Q: What is the target?

A: It is a tautomerase cis-CaaD-like domain-containing protein from Helotiales, possibly just one domain of it. The binder is a nanobody. Nothing here has been made or tested: structures and binding effects alike are predictions.

Q: The target sequence is: MPFYHIHHVTSLSSDQRQALAKFITNLHSQTFNTPSLFVNIKFTHISNAEPEDFFVGGKAVGGKNYILANVRGGGDRGAEAFEGLAEKVEDAWDAVVIGTGGRGRGRGKELHACFVFPGLFGRERGMTLPLAGEDGQWLEDNWYHFEEMAKNGDDEFKDLIEEVGKRSELIGK

The starting nanobody, numbered sequentially rather than by an antibody scheme, is: QVQLVESGGALVQPGGSLRLSCAASGFTIDDGLLRWYRQAPGKEREWVAGMINGESFTSYEDSVKGRFTISRDDARNTVYLQMNSLKPEDTAVYYCNVLLVDDYWGQGTQVTVSS

The predicted pose of the binder on its target:
């Protein structure tokens, strides 16, 4: 966790998906001191929408681009931080998908919504996720395990070890 | 001590070229969303160009497309705007913006295009 689910009717190239995923991963990881390993992003392309598959204001519109972000709530994470997060995700969408500073809005390419939801609980890779703001202690408590996984050839844990080495603030040392 | 500083603004004749620079200090521009804006006297600030993930995605306002090029030099921690075929309507204060965790703005550099 977090988990960003990007629903889109606009066709996105592989390069566009990679650019959005990279920006959102770095944004979330740095904003909340979360290792990049725990930032999940899924793209779902809706290519055959019927008008009645999506309603806005009681009117059938067929489909919209939107993002549902489940993030850890609590700790020092206030509504302003999540509002800022959503705004920056929208800016990235405009840059990658529209490409004209939002001038393509109203042609079906705009990001209709970015909703941020507080998650109560999560498990990933067989581990219980730390509460919001407890990532540093959790990383320290499990560091020996992460090193063993990396030694045993798990490339994701090798990447985690490398990231924490470059970003000492993740451990709070 | 975190700042962006624009430079390179000047008075040029129509058809001329300029290269604006935006040097970042106190942070690294890495995978940020890099943008240039401009504001002409009496007008709202408008987006001019954007770049995300190095040079993978660049985008431009229609009126500058083909004439302006955004780029970066990671070794110098600097963003550039190469402006060619300049027109009087390009006259404005140009602002650099870098969006990361925080939203950083420069103080602007004046570009004037006149005979």
């Amino acid at each position: 966790m977090p988990f960003y689910h990007i629903h889109h009717v606009t066709s996105l190239s592989s390069d566009q998906r990679q650019a959005l995923a990279k920006f959102i991963t770095n944004l979330h990881s740095q904003t909340f001191n979360t290792p990049s390993l725990f930032v999940n992003i899924k793209f779902t392309h809706i290519s055959n929408a019927e008008p009645e598959d999506f309603f806005v204001g009681g009117k059938a519109v067929g489909g919209k681009n939107y993002i549902l972000a489940n993030v850890r709530g609590g700790g020092d994470r206030g509504a302003e931080a999540f509002e800022g997060l959503a705004e920056k995700v929208e800016d990235a969408w405009d840059a990658v998908v529209i490409g004209t500073g939002g001038r393509g809005r109203g042609r079906g390419k705009e990001l209709h919504a970015c909703f941020v939801f507080p998650g109560l609980f999560g498990r990933e890779r067989g581990m219980t996720l730390p509460l919001a703001g407890e990532d540093g202690q959790w990383l320290e408590d499990n560091w020996y395990h992460f090193e063993e996984m990396a030694k045993n050839g798990d490339d994701e844990f090798k990447d985690l070890i490398e990231e924490v080495g470059k970003r000492s603030e993740l451990i709070g040392k | 001590q975190v700042q962006l500083v624009e430079s390179g603004g000047a008075l040029v004749q129509p058809g001329g070229s300029l290269r604006l620079s935006c040097a970042a200090s106190g942070f690294t521009i890495d995978d940020g969303l890099l943008r240039w804006y401009r504001q002409a006297p009496g007008k709202e600030r408008e987006w001019v160009a954007g770049m995300i993930n190095g040079e993978s995605f660049t985008s431009y306002e229609d009126s500058v497309k083909g004439r302006f090029t955004i780029s970066r030099d990671d070794a110098r921690n600097t963003v550039y705007l190469q402006m060619n075929s300049l027109k009087p309507e390009d006259t404005a204060v140009y602002y650099c913006n870098v969006l990361l965790v925080d939203d950083y703005w420069g103080q602007g550099t004046q570009v004037t295009v006149s005979s």

Where does it sit?

A: It covers a mostly helical surface, spanning target residues D15 to T31 and K88 to V96, and reaches the loop at G99 to G101. Nonpolar F23, L27 and A95 lie among charged K22, K88 and D91.

Q: In CDR1, binder R35 forms a salt bridge with target D91. What does R35→L do?

A: Predicted binding is much weaker, and the variant has no reliable pose. Leucine cannot pair with a carboxylate, so the lost charge pair is the likely cause.

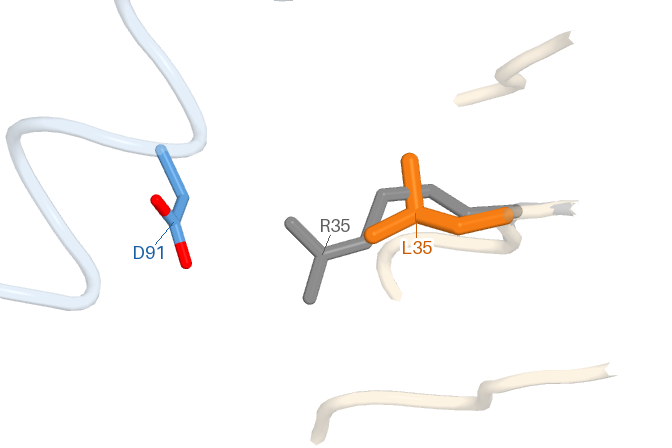
R35→L near target D91, with the variant laid onto the earlier pose (old side chain gray, new orange, target residues blue). Here and below, any dashes link polar atoms that lie close in one sampled model; the discussion ignores those that don't recur across predictions.

Q: Binder N53, in CDR2, rests against target A19 and K22. What about N53→Q?

A: Predicted affinity is about the same. Glutamine touches the same pair, so a longer amide seems to add nothing. The starting design remains the running best.

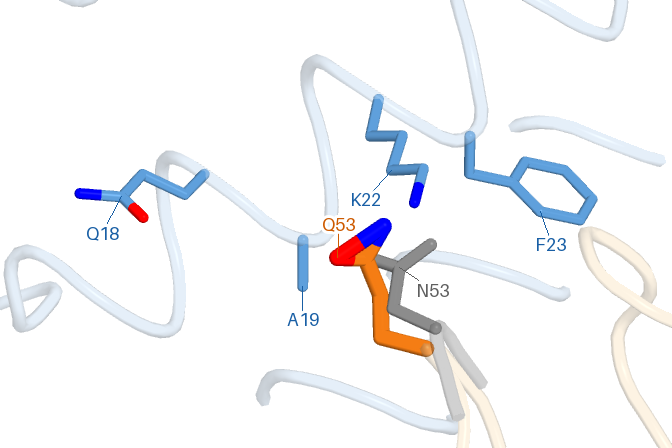
N53→Q beside target A19, K22 and F23.

Q: Binder L33, in CDR1, meets target F23, D91 and A95. How does L33→Y fare?

A: The modelled interaction hardly changes, and tyrosine is not kept. It retains F23 and A95 but loses D91, while binder L100 gains a backbone hydrogen bond to target K88. These shifts may offset each other.

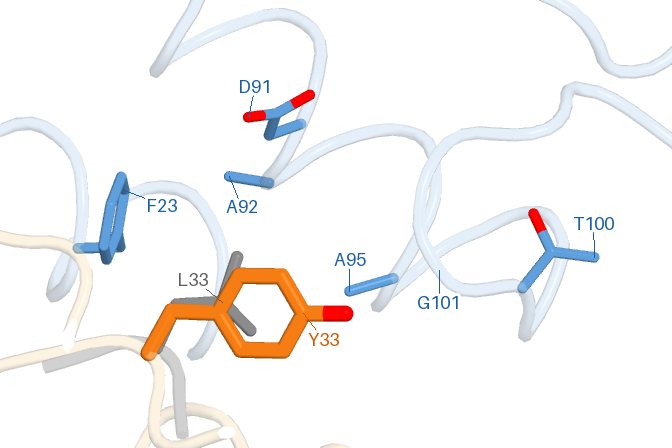
L33→Y among target F23, D91 and A95.

Q: Its neighbor, binder G32, only grazes target F23. And G32→A?

A: Predicted binding is stronger, making this the running best. Alanine still only grazes F23, but binder L100 now meets target F23 and L27 and makes a backbone hydrogen bond to K88. Binder E61 loses its salt bridge to target R103. Alanine is less flexible than glycine and may help seat the loops.

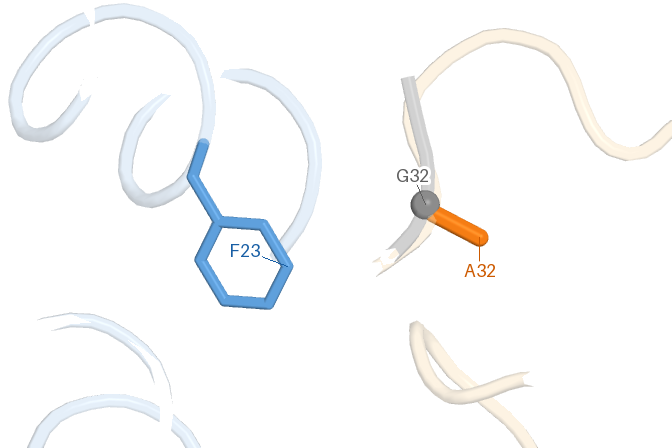
G32→A next to target F23.

Q: What if I52→A accompanies L100→Y? Binder I52, in CDR2, touches target F23, A92 and V96, and L100, in CDR3, has those new contacts.

A: This variant is expected to be a far weaker binder, with no trustworthy pose. Alanine could leave a hollow, or tyrosine's hydroxyl could fit poorly; the two effects cannot be separated.

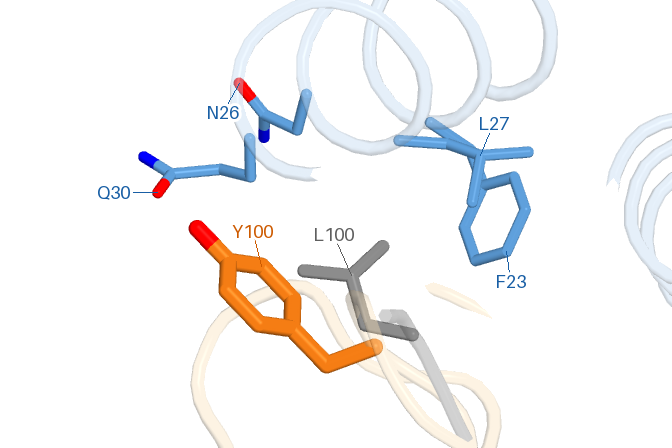
L100→Y with target F23, N26, L27 and Q30.

Q: How about N53→F with L99→M? Binder N53 lies on target A19 and K22, and L99, in CDR3, on target K88 and D91.

A: Predicted affinity is higher, and both changes enter the running best. Each new side chain keeps the old contacts and adds target F23, although binder I52 loses target V96. Fuller nonpolar cover of F23 plausibly helps, but this variant cannot divide the credit.

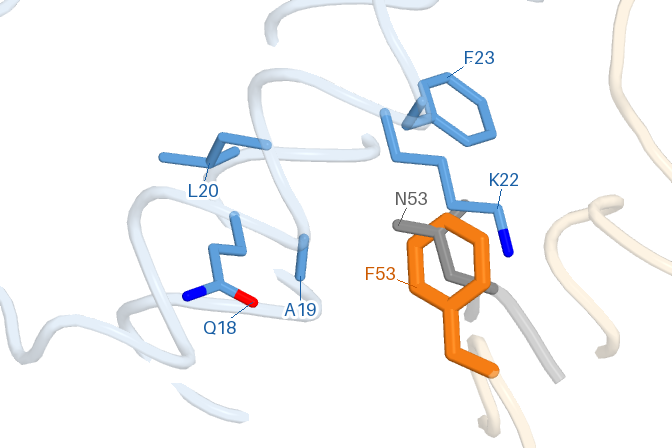
N53→F against target A19, K22 and F23.

Q: In CDR1, binder D30 has no steady contact, while D31 makes a salt bridge with target K22 and a hydrogen bond to N26. What follows from D30→S with D31→G?

A: The modelled interaction gets weaker. S30 merely brushes N26, and G31 brushes F23 and N26, though binder I52 regains target V96. Losing D31's polar bonds may be responsible, but neither change is seen alone.

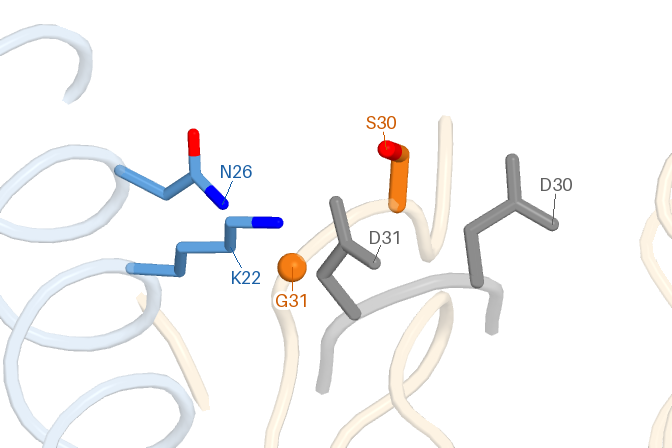
D31→G and D30→S near target K22 and N26.

Q: Binder L100 now contacts target F23, N26 and L27, with its backbone bonded to K88. What does L100→W give?

A: Predicted binding is weaker. Tryptophan keeps all of that and adds packing and a hydrogen bond with target Q30, so the contacts do not explain the result. Its double ring may be too bulky.

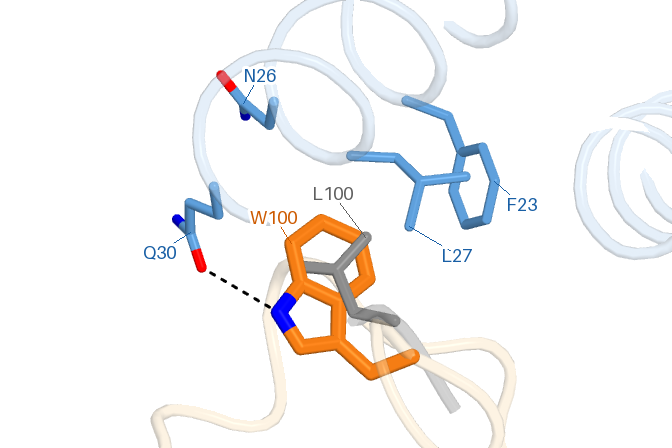
L100→W with target F23, N26, L27 and Q30.

Q: In the running best, binder L33 lies against target D91 and A95. What about L33→F?

A: Predicted affinity is much lower. Phenylalanine touches the same residues, but binder M99 loses target D91. Crowding is possible, though tyrosine's neutral result in the starting design argues against a simple size limit.

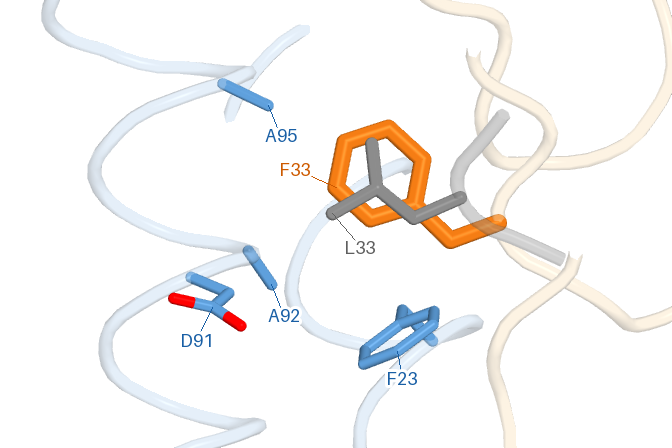
L33→F among target F23, D91, A92 and A95.

Q: Binder D102, in CDR3, makes only glancing contact with target K88. How does D102→N do?

A: It is expected to be a stronger binder and becomes the running best. Asparagine's contact is just as faint, so the interface offers no clear explanation. Removing the charge might affect the loop itself.

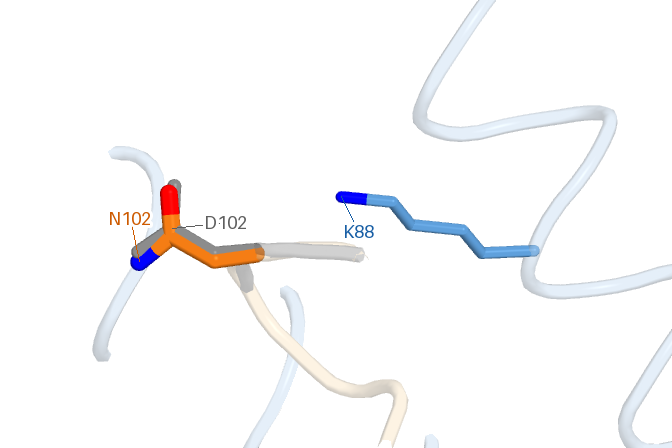
D102→N near target K88.

Q: Binder M99 touches target F23, K88 and D91. What happens on reversing it, M99→L?

A: The modelled interaction gets weaker, so methionine stays. Leucine holds K88 and D91 but loses F23, suggesting that methionine's longer reach helps in this design.

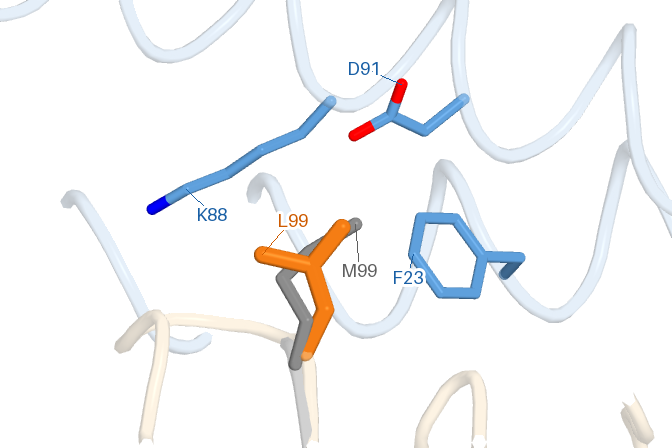
M99→L with target F23, K88 and D91.

Q: Binder R35 still pairs with target D91. And R35→S?

A: Predicted binding is far weaker. Serine makes no lasting contact, and binder D31 loses its salt bridge to target K22. Binder L33 gains target F23 and W47 gains G99, apparently without compensating. As with leucine, the missing charge pair is the probable reason.

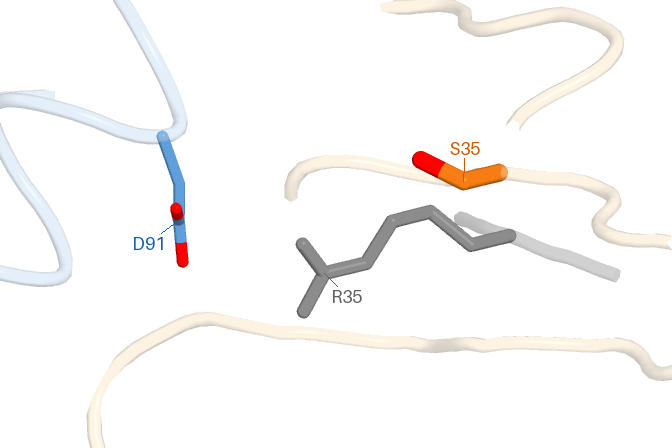
R35→S opposite target D91.

Q: Binder V101, in CDR3, sits on target Q30 and T31, with a backbone hydrogen bond to K88. What of V101→T?

A: Predicted affinity is lower. Those contacts persist, and binder S59 even gains a hydrogen bond to the backbone of target G99. Threonine swaps a methyl for a hydroxyl, which may be costly to shield from water.

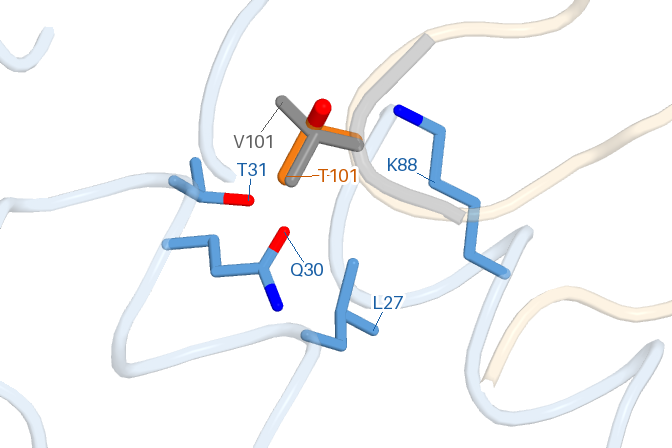
V101→T beside target L27, Q30, T31 and K88.

Q: Binder F57, in CDR2, spans target D15, Q16, A19 and V96. What does F57→W do?

A: The modelled interaction gets much weaker. Tryptophan trades D15 and Q16 for A95. Binder L33 moves from target D91 to F23, binder F53 loses F23, and W47 replaces S59 against target G99. The larger ring seems to shift the whole nanobody.

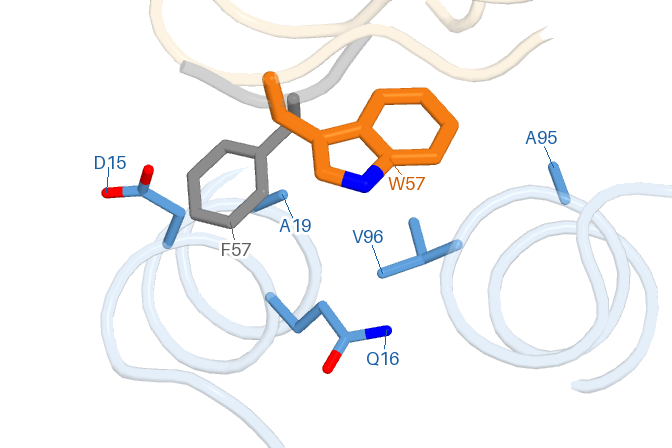
F57→W with target D15, Q16, A19, A95 and V96, the old binder laid onto the new pose.

Q: Binder L33 contacts target D91, and S59, in CDR2, contacts target G99. How do L33→W and S59→Q fare together?

A: Predicted binding is much weaker. W33 adds target F23, A92 and A95, Q59 adds A95, and binder L100 adds Q30. Yet binder R35 loses its salt bridge, and D31 loses both polar bonds. The added bulk may pry those pairs apart, though neither change can be singled out.

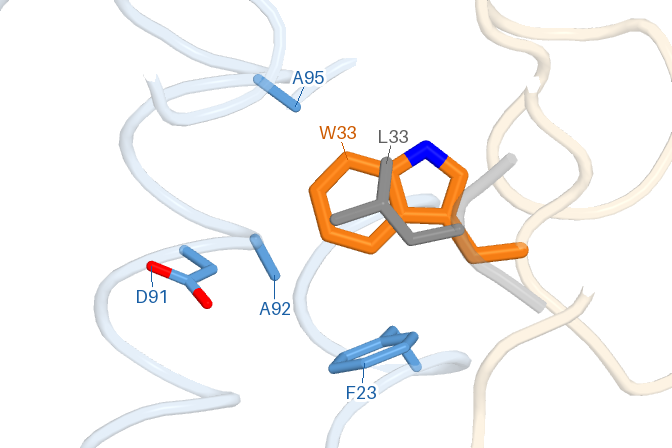
L33→W among target F23, D91, A92 and A95.

Q: Binder L100 still meets target F23, N26 and L27 and bonds to K88. What about L100→F?

A: Predicted affinity is higher, giving a new running best. Phenylalanine keeps those contacts and adds target Q30, although binder D31 loses its salt bridge to target K22. A single nonpolar ring may fill this space better than leucine without tryptophan's bulk.

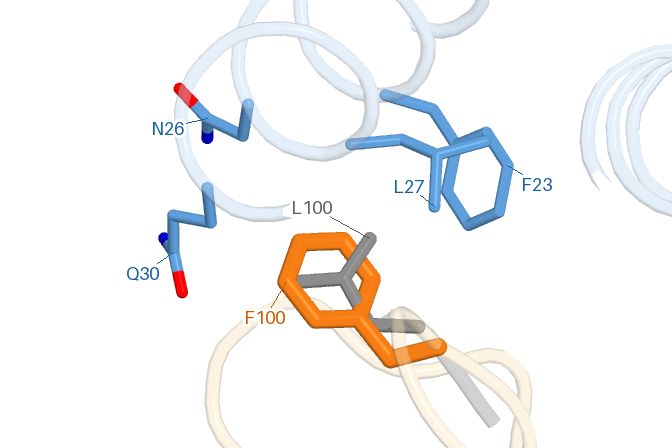
L100→F against target F23, N26, L27 and Q30.

Q: With F100 in place, binder M99 still touches target F23, K88 and D91. What does M99→L do here?

A: Predicted binding is essentially unchanged, and methionine is retained. Leucine again loses F23. Perhaps the neighboring phenylalanine now covers it well enough that methionine's reach matters less.

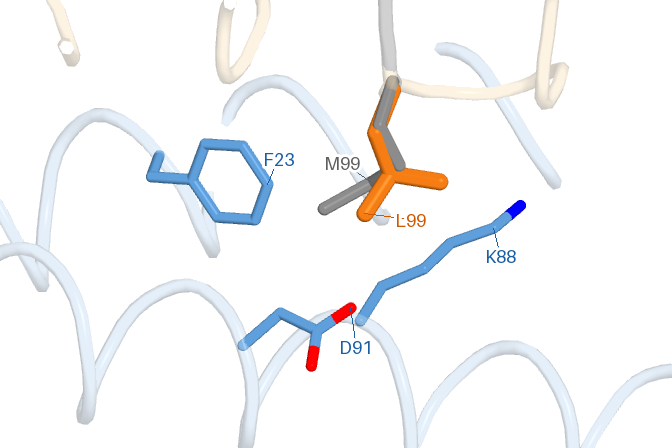
M99→L beside target F23, K88 and D91.

Q: Which design is best overall?

A: The one carrying G32→A, N53→F, L99→M, L100→F and D102→N. It has a confidently modelled interface and is expected to be a much stronger binder than the start.

Its sequence is: QVQLVESGGALVQPGGSLRLSCAASGFTIDDALLRWYRQAPGKEREWVAGMIFGESFTSYEDSVKGRFTISRDDARNTVYLQMNSLKPEDTAVYYCNVMFVNDYWGQGTQVTVSS

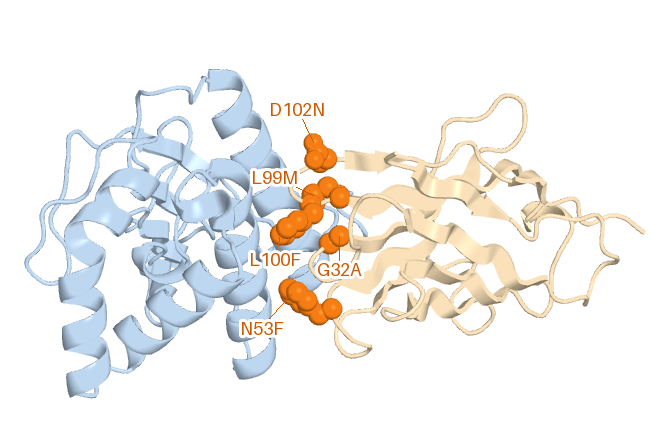
The final complex, with the target pale blue, the binder pale orange and the changed side chains as orange spheres.

Q: What does this target want from a binder?

A: The predictions favor arginine at binder position 35, paired with target D91, and nonpolar cover of target F23, supplied by binder I52, F53, M99 and F100. Position 99 also accepts leucine once F100 is present. Binder F57 suits the surface around target A19, and V101 suits Q30 and T31. The backbone of F100 and V101 bonds to target K88, and binder D31 bonds to target N26, while its salt bridge to K22 appears dispensable. Alanine at binder 32 and asparagine at 102 are favored despite little direct contact.

The predictions argue against replacing binder R35 with leucine or serine, stripping both CDR1 aspartates, or putting threonine at 101 or tryptophan at 57 or 100. Leucine is the safer choice at 33, where rings bring no gain and can cost a great deal.